Q: What surface does this antibody Fv cover on its target, a DUF2949 domain-containing protein from unclassified Synechococcaceae?

A: A mostly helical patch, where two tryptophans and other nonpolar side chains lie among polar and acidic ones. Nothing here is measured in a lab: structures and outcomes alike are computer predictions.

Q: Numbering runs sequentially along each chain.

Target: MYSSGSPHLSHSDEQLYQFVEQRGLLQPQQLALALKLQRQLYGPLEMILWQLGFINSFDLAQFWDFKAGLSLSQN

Starting Fv: VH: QVQLQQSGAELARPGASVKLSCKASGYNFTYGELQWLKQRPGQGLEWIGAILVLYNVSKFTQKFKDKATLTADKSSTTAYMQLSSLASEDSAVYYCAREYTTTDTMDYWGQGTTLTVSS VL: QAVVTQESALTTSPGETVTLTCRSSTGAVTEDNDANWVQEKPDHLFTGLIGGTNTRVPGVPARFSGSLIGDKAALIITGAQTEDEAIYFCALWYNSDTVFGGGTKLTVL

Folding the sequences together gives this model.
């Protein structure tokens, strides 16, 4: 994770980042670029990854399901 | 019962712009992508780009990034493609196709809109 | 820029198994290319058959299957029927865009 001027990720984006990183679903350089551009585009991480062409629609569904599971597990 | 209904044939002059529409029904419009494609006789299918409807963000192949603009209106479940600076090579049939996130394919297609650009 | 190549035409008979192939100019086709197969019937009737290399769209007949064979993606029609006469396009994903092949005209005699 780059730290130079790093913004705080949303909780769900931070959890998605860890999920993707821990499972090696993307190269570290791809993740780093997505985080850098997220600061400019102000969208959720999966949107940025899709726009960069790093994930397909199947990955989107997986990531949306992952985030949905986070909200169901709250409290 | 998924349906993509495209707007009718268009006749345009060189240099003009046109806006094509694709009305979606029978599924959750915000869950997935809409793809746009071009077919000319003898050219096969060309992928123009896609819009991720939930976030209203788009991506394009390099050839079309300065030619096409994609938008979507969630309330009317309608996607739009605007083509600018029309030329004779833009004469083609244009399709919208759904890529639903669970199928990872362009499973349902619109009927196509024929665009003719003539001087 | 990647080029996707398909047989221009194939002929088969009802009941026969026919294999359509899809080759990438950049090298071997892999699962990462998310091979898609789309059928075009007369009057521009397009329907998706296979996505993600081998995932059949719900409602598509079981005689259609997809796989990787050698360095290519393949669409296999096991027991071809006369209504399978159509043009078949493959599309390969290259992260930033999707590239279509020229299509294979399948004739069923």
């Amino acid at each position: 994770m780059y730290s130079s001027g790093s913004p705080h990720l949303s909780h769900s984006d931070e959890q998605l980042y860890q999920f993707v990183e821990q499972r090696g679903l993307l190269q570290p350089q791809q993740l780093a670029l997505a985080l850098k551009l997220q600061r400019q585009l102000y969208g959720p991480l999966e949107m940025i990854l899709w726009q960069l062409g790093f994930i397909n629609s199947f990955d989107l569904a997986q990531f949306w399901d992952f985030k949905a599971g986070l909200s169901l597990s709250q409290n | 019962q998924v349906q993509l209904q495209q707007s009718g044939a268009e006749l345009a002059r060189p240099g003009a712009s046109v806006k094509l529409s694709c009305k979606a029904s029978g599924y959750n419009f915000t869950y997935g992508e809409l793809q746009w494609l071009k077919q000319r006789p003898g050219q096969g299918l060309e992928w123009i780009g896609a819009i991720l409807v939930l976030y209203n963000v788009s991506k394009f192949t390099q050839k079309f990034k300065d030619k096409a603009t994609l938008t979507a209106d969630k309330s009317s479940t309608t996607a739009y493609m605007q083509l600018s600076s029309l030329a004779s090579e833009d004469s083609a049939v244009y399709y919208c196709a759904r890529e639903y996130t669970t199928t990872d394919t362009m499973d349902y297609w619109g009927q196509g809109t024929t665009l003719t650009v003539s001087s | 820029q990647a080029v996707v190549t398909q047989e221009s035409a194939l002929t088969t008979s009802p009941g026969e198994t026919v294999t359509l192939t899809c080759r990438s100019s950049t090298g071997a086709v892999t699962e990462d290319n998310d091979a898609n197969w789309v059928q075009e019937k007369p009057d521009h009737l397009f329907t998706g058959l296979i996505g993600g290399t081998n995932t059949r769209v719900p409602g598509v007949p079981a005689r259609f299957s997809g796989s990787l064979i050698g360095d290519k993606a393949a669409l296999i029609i096991t027991g071809a029927q006369t209504e399978d006469e159509a043009i078949y396009f493959c599309a390969l994903w290259y992260n930033s865009d999707t590239v279509f092949g020229g299509g294979t005209k399948l004739t069923v005699l």

What does heavy-chain T101E do?

A: Thr101, in CDR-H3, rests against target Ser57 and Ala61. The swap is computed to be unfavorable. No reliable binding pose emerges; a longer, charged side chain may fit poorly against this helix.

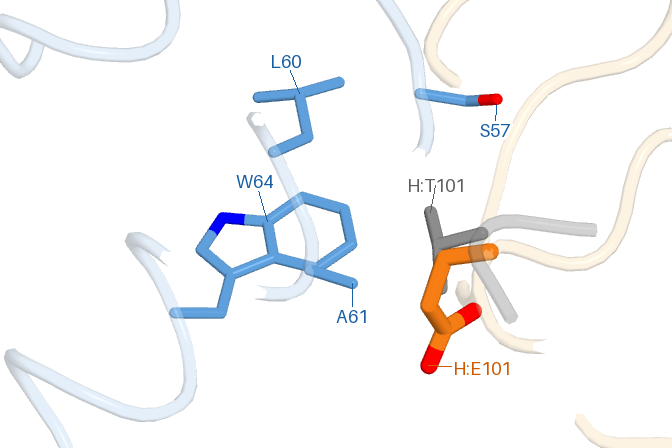
Heavy-chain T101E by target Ser57, Leu60, Ala61 and Trp64, with the old side chain gray, the new orange and the target blue. Each close-up shows one of several predicted models, with close polar atoms joined by dashes; the discussion ignores those that don't recur across predictions.

Q: And light-chain D34Y?

A: Asp34, in CDR-L1, hydrogen-bonds to target Asn56. The predicted effect is neutral, so the incumbent, the best design so far, stays. Tyrosine leans on Asn56 instead, suggesting the bond is dispensable.

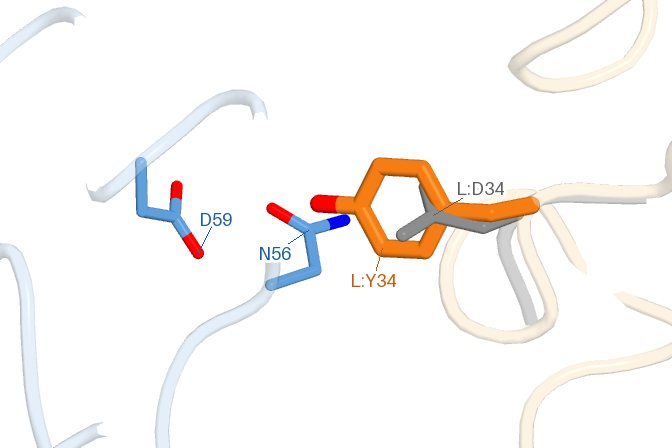
Light-chain D34Y near target Asn56 and Asp59.

Q: What about heavy-chain Y31R+S58A?

A: Tyr31, in CDR-H1, lies against target Trp64, while Ser58, in CDR-H2, grazes target Trp50 and Gln51. The pair is computed to be favorable and becomes the incumbent. Arg31 keeps the Trp64 contact and adds a salt bridge to target Asp65; Ala58 remains peripheral. The charge pairing is a plausible cause, though neither swap is tested alone.

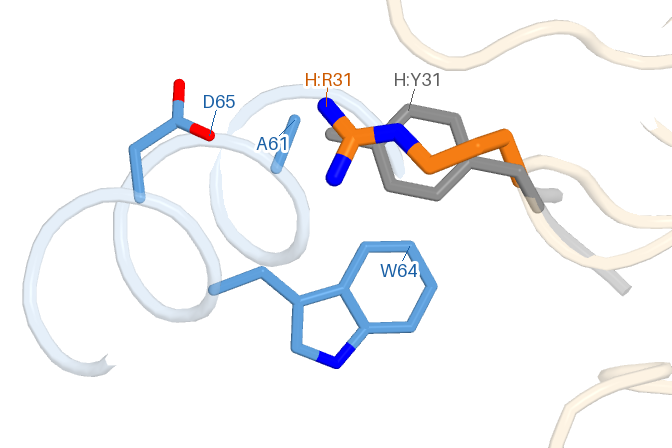
Heavy-chain Y31R beside target Ala61, Trp64 and Asp65.

Q: How does heavy-chain Y55F+K59L fare?

A: Both sit in CDR-H2. Tyr55 nestles against target Pro44, Met47 and Trp64, hydrogen-bonding to Glu46 and Trp64. Lys59 lies along target Trp50 and bonds to its backbone. The predicted effect is strongly negative, and the complex cannot be placed with confidence. Both swaps remove hydrogen-bonding groups, and either loss could be responsible.

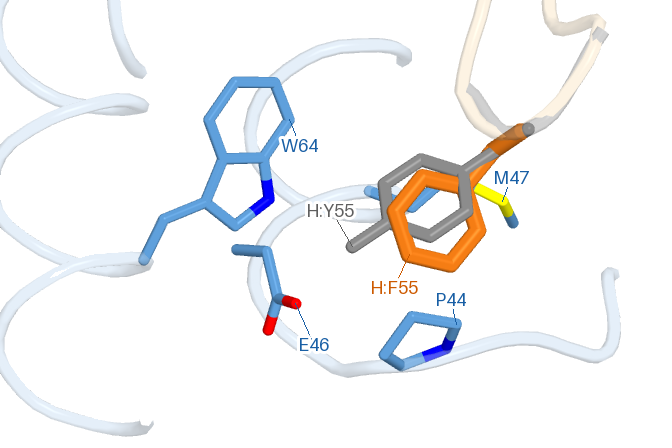
Heavy-chain Y55F, laid onto the earlier pose, with target Pro44, Glu46, Met47 and Trp64.

Q: And heavy-chain T102I?

A: Thr102, in CDR-H3, only brushes target Phe58. This step is computed to be unfavorable. Isoleucine gets no more contact, and heavy-chain Asp104 loses its own with Phe58, perhaps because the loop shifts.

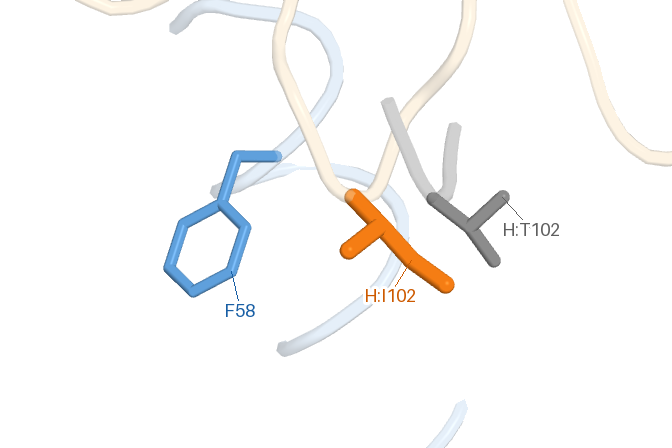
Heavy-chain T102I near target Phe58.

Q: What happens with heavy-chain R31S+D104W?

A: Arg31 contacts target Trp64 and Asp65. Asp104, in CDR-H3, hydrogen-bonds to target Asn56 and Ser57 and touches Phe58. Together the swaps have a negative predicted effect, leaving the pose uncertain. Serine cannot form the salt bridge and tryptophan may be too bulky, but their shares cannot be separated.

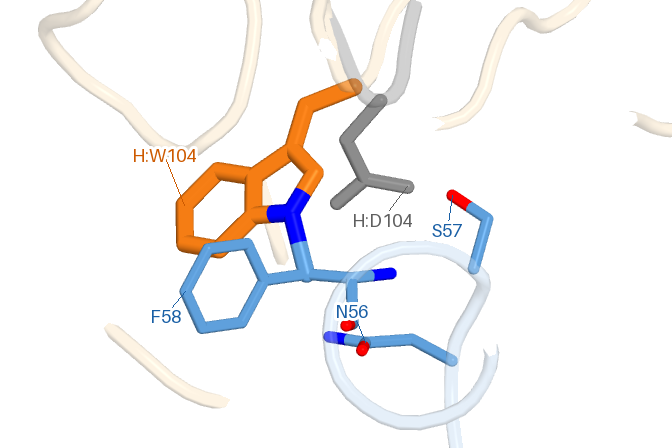
Heavy-chain D104W by target Asn56, Ser57 and Phe58.

Q: What about heavy-chain Y55R?

A: Tyr55 has its ring among target Pro44, Met47 and Trp64, with hydrogen bonds to Glu46 and Trp64. The swap is computed to be highly unfavorable, and no dependable pose results. Even with Glu46 nearby, a flexible cation apparently cannot replace a flat ring tipped with a hydroxyl.

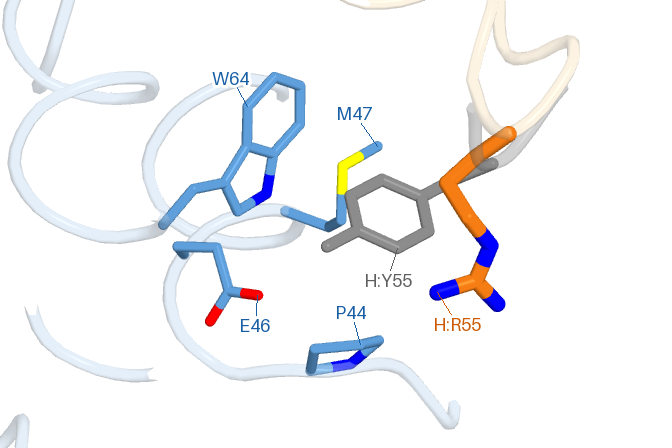
Heavy-chain Y55R among target Pro44, Glu46, Met47 and Trp64.

Q: And light-chain N95Y?

A: Asn95, in CDR-L3, hydrogen-bonds to the backbone of target Gly53. The prediction is essentially unchanged, and the incumbent stays. Tyrosine merely skims Gly53, so that bond seems to matter little.

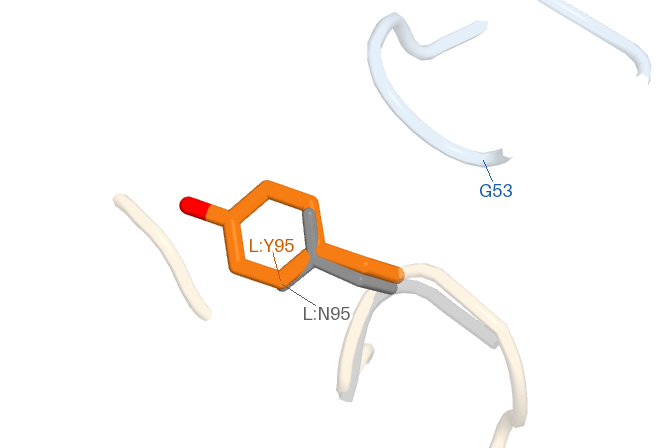
Light-chain N95Y near target Gly53.

Q: What does heavy-chain L54M do?

A: Leu54, in CDR-H2, sits against target Trp64. The swap is computed to be neutral and is not kept. Methionine, similarly nonpolar, preserves that contact, while light-chain Asn95 loses its bond to target Gly53.

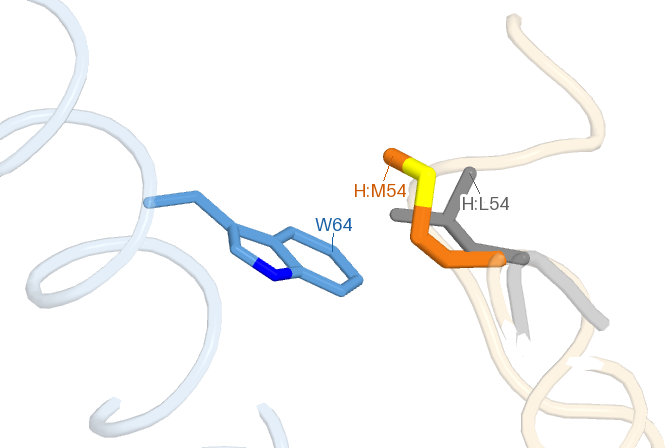
Heavy-chain L54M beside target Trp64.

Q: How about light-chain D34E?

A: Asp34 has its hydrogen bond to target Asn56. The predicted effect is negligible, so aspartate stays. Glutamate keeps the bond and adds some packing with Asn56, but the position seems indifferent among the three residues tried.

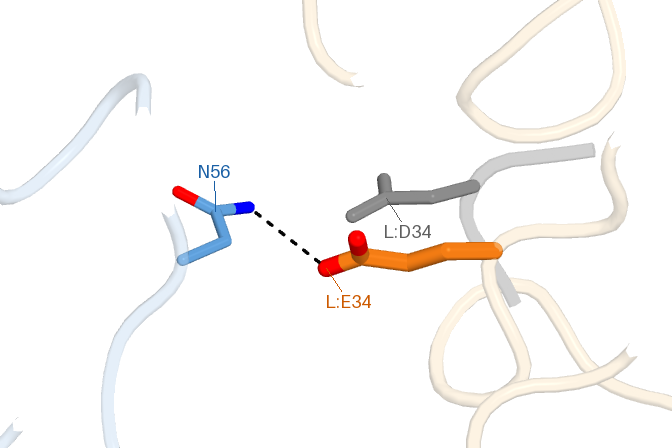
Light-chain D34E beside target Asn56.

Q: And heavy-chain T101P+D104V?

A: In the incumbent, Thr101 touches target Ser57, Ala61 and Trp64; Asp104 bonds to target Asn56 and Ser57 and touches Phe58. The predicted effect is positive, and both swaps carry forward. Pro101 retains Ser57 and Ala61, while Val104 lies against Asn56 and Phe58 without hydrogen bonds. Proline may stiffen the loop, and valine may suit the aromatic ring better than a charge does; neither is isolated.

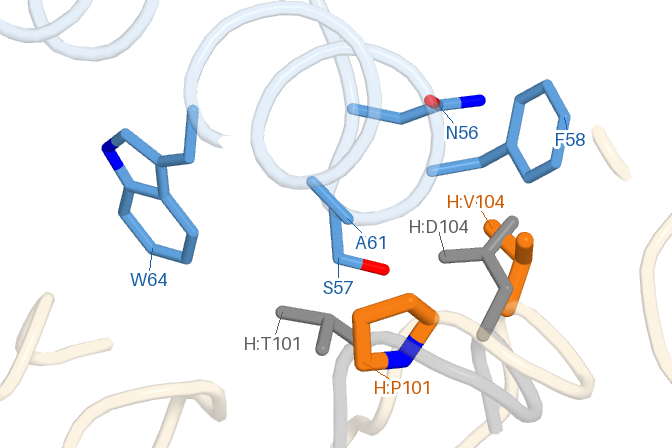
Heavy-chain T101P+D104V with target Asn56, Ser57, Phe58, Ala61 and Trp64.

Q: What comes of light-chain S96P?

A: Ser96, in CDR-L3, has no lasting contact with the target. The swap is computed to be favorable and joins the incumbent. Proline makes no steady contact either. Light-chain Asp34 loses its bond to target Asn56, and light-chain Trp93 leaves target Ile55 and Asn56. The contacts do not explain the gain; a more rigid loop is one possibility.

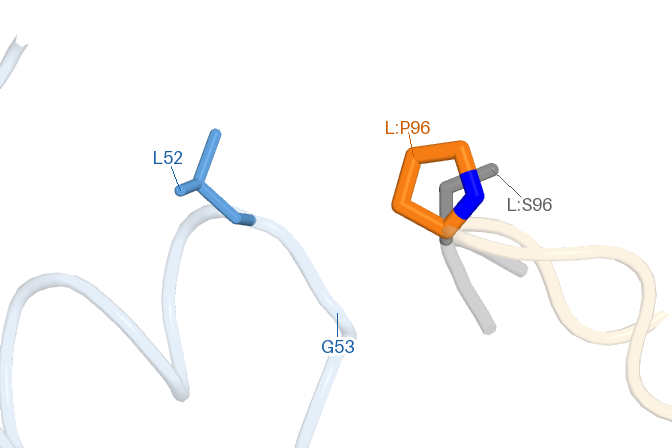
Light-chain S96P near target Leu52 and Gly53.

Q: And heavy-chain E99H?

A: Glu99, in CDR-H3, presses against target Ser57 and hydrogen-bonds to it. Here the predicted effect is sharply negative. Histidine still bonds to Ser57 but loses the packing, and heavy-chain Val104 parts from target Asn56. Glutamate's shape or charge probably matters beyond the bond itself.

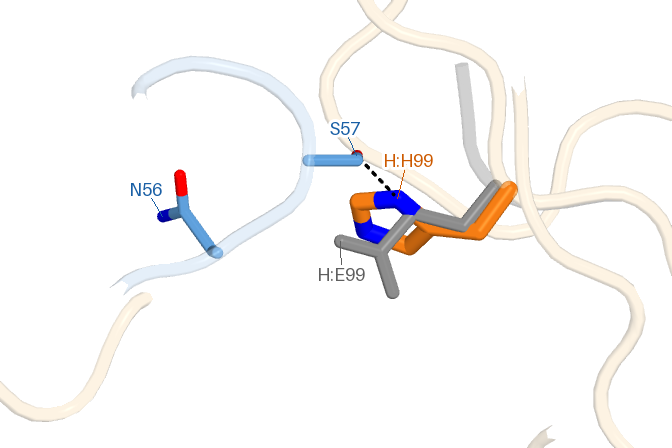
Heavy-chain E99H by target Asn56 and Ser57.

Q: What about heavy-chain A58V+V104H?

A: Ala58 hardly reaches target Trp50, and Val104 rests against target Asn56 and Phe58. The combination is computed to be very unfavorable, with no trustworthy pose. Both variants with a ring at heavy-chain 104 fare worse, which hints at crowding, but each includes a second swap.

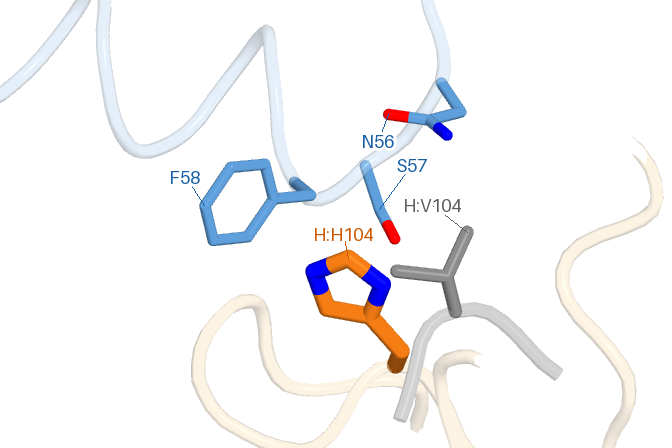
Heavy-chain V104H by target Asn56, Ser57 and Phe58.

Q: And heavy-chain L54R?

A: Leu54 leans on target Trp64. The predicted effect is positive, making this the incumbent. Arginine touches the same residue and gains no new partner. Since methionine changes little, the charge may be what helps, perhaps through attraction to the aromatic ring or this acidic patch.

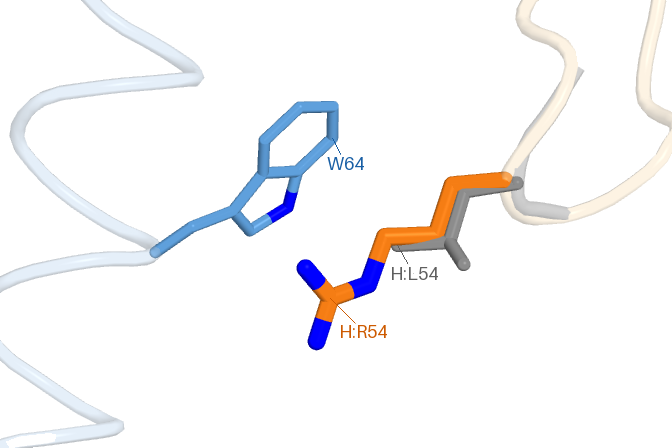
Heavy-chain L54R beside target Trp64.

Q: Which design is best overall?

A: The one with heavy-chain Y31R+L54R+S58A+T101P+D104V and light-chain S96P. It is computed to be far more favorable than the start, with a confidently modelled interface.

Final Fv: VH: QVQLQQSGAELARPGASVKLSCKASGYNFTRGELQWLKQRPGQGLEWIGAILVRYNVAKFTQKFKDKATLTADKSSTTAYMQLSSLASEDSAVYYCAREYPTTVTMDYWGQGTTLTVSS VL: QAVVTQESALTTSPGETVTLTCRSSTGAVTEDNDANWVQEKPDHLFTGLIGGTNTRVPGVPARFSGSLIGDKAALIITGAQTEDEAIYFCALWYNPDTVFGGGTKLTVL

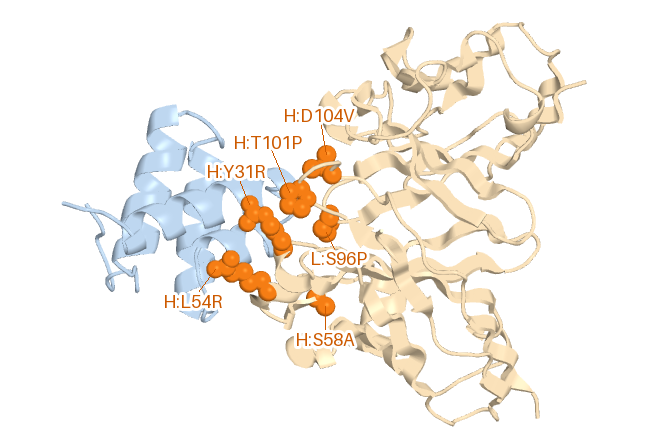
The final complex, target pale blue and binder pale orange, with side chains that differ from the start as orange spheres.

Q: So what does this target want from a binder?

A: The predictions favor a heavy-chain grip around target Trp50 and Trp64. Heavy-chain Tyr55 supplies a ring and hydrogen bonds by target Glu46 and Trp64, and heavy-chain Glu99 holds target Ser57. Heavy-chain Glu33, Ala50, Leu52, Val57 and Lys59 surround target Trp50, though none is tested alone.

They also favor arginine at heavy-chain 54, beside target Trp64, and proline at light-chain 96. On evidence from paired swaps, they favor arginine at heavy-chain 31, facing target Asp65, and compact nonpolar residues at heavy-chain 101 and 104. Light-chain 34 and 95 appear tolerant.

What they disfavor is replacing heavy-chain Tyr55 or Glu99, putting glutamate at heavy-chain 101 or isoleucine at 102, and, less certainly, placing a bulky ring at heavy-chain 104.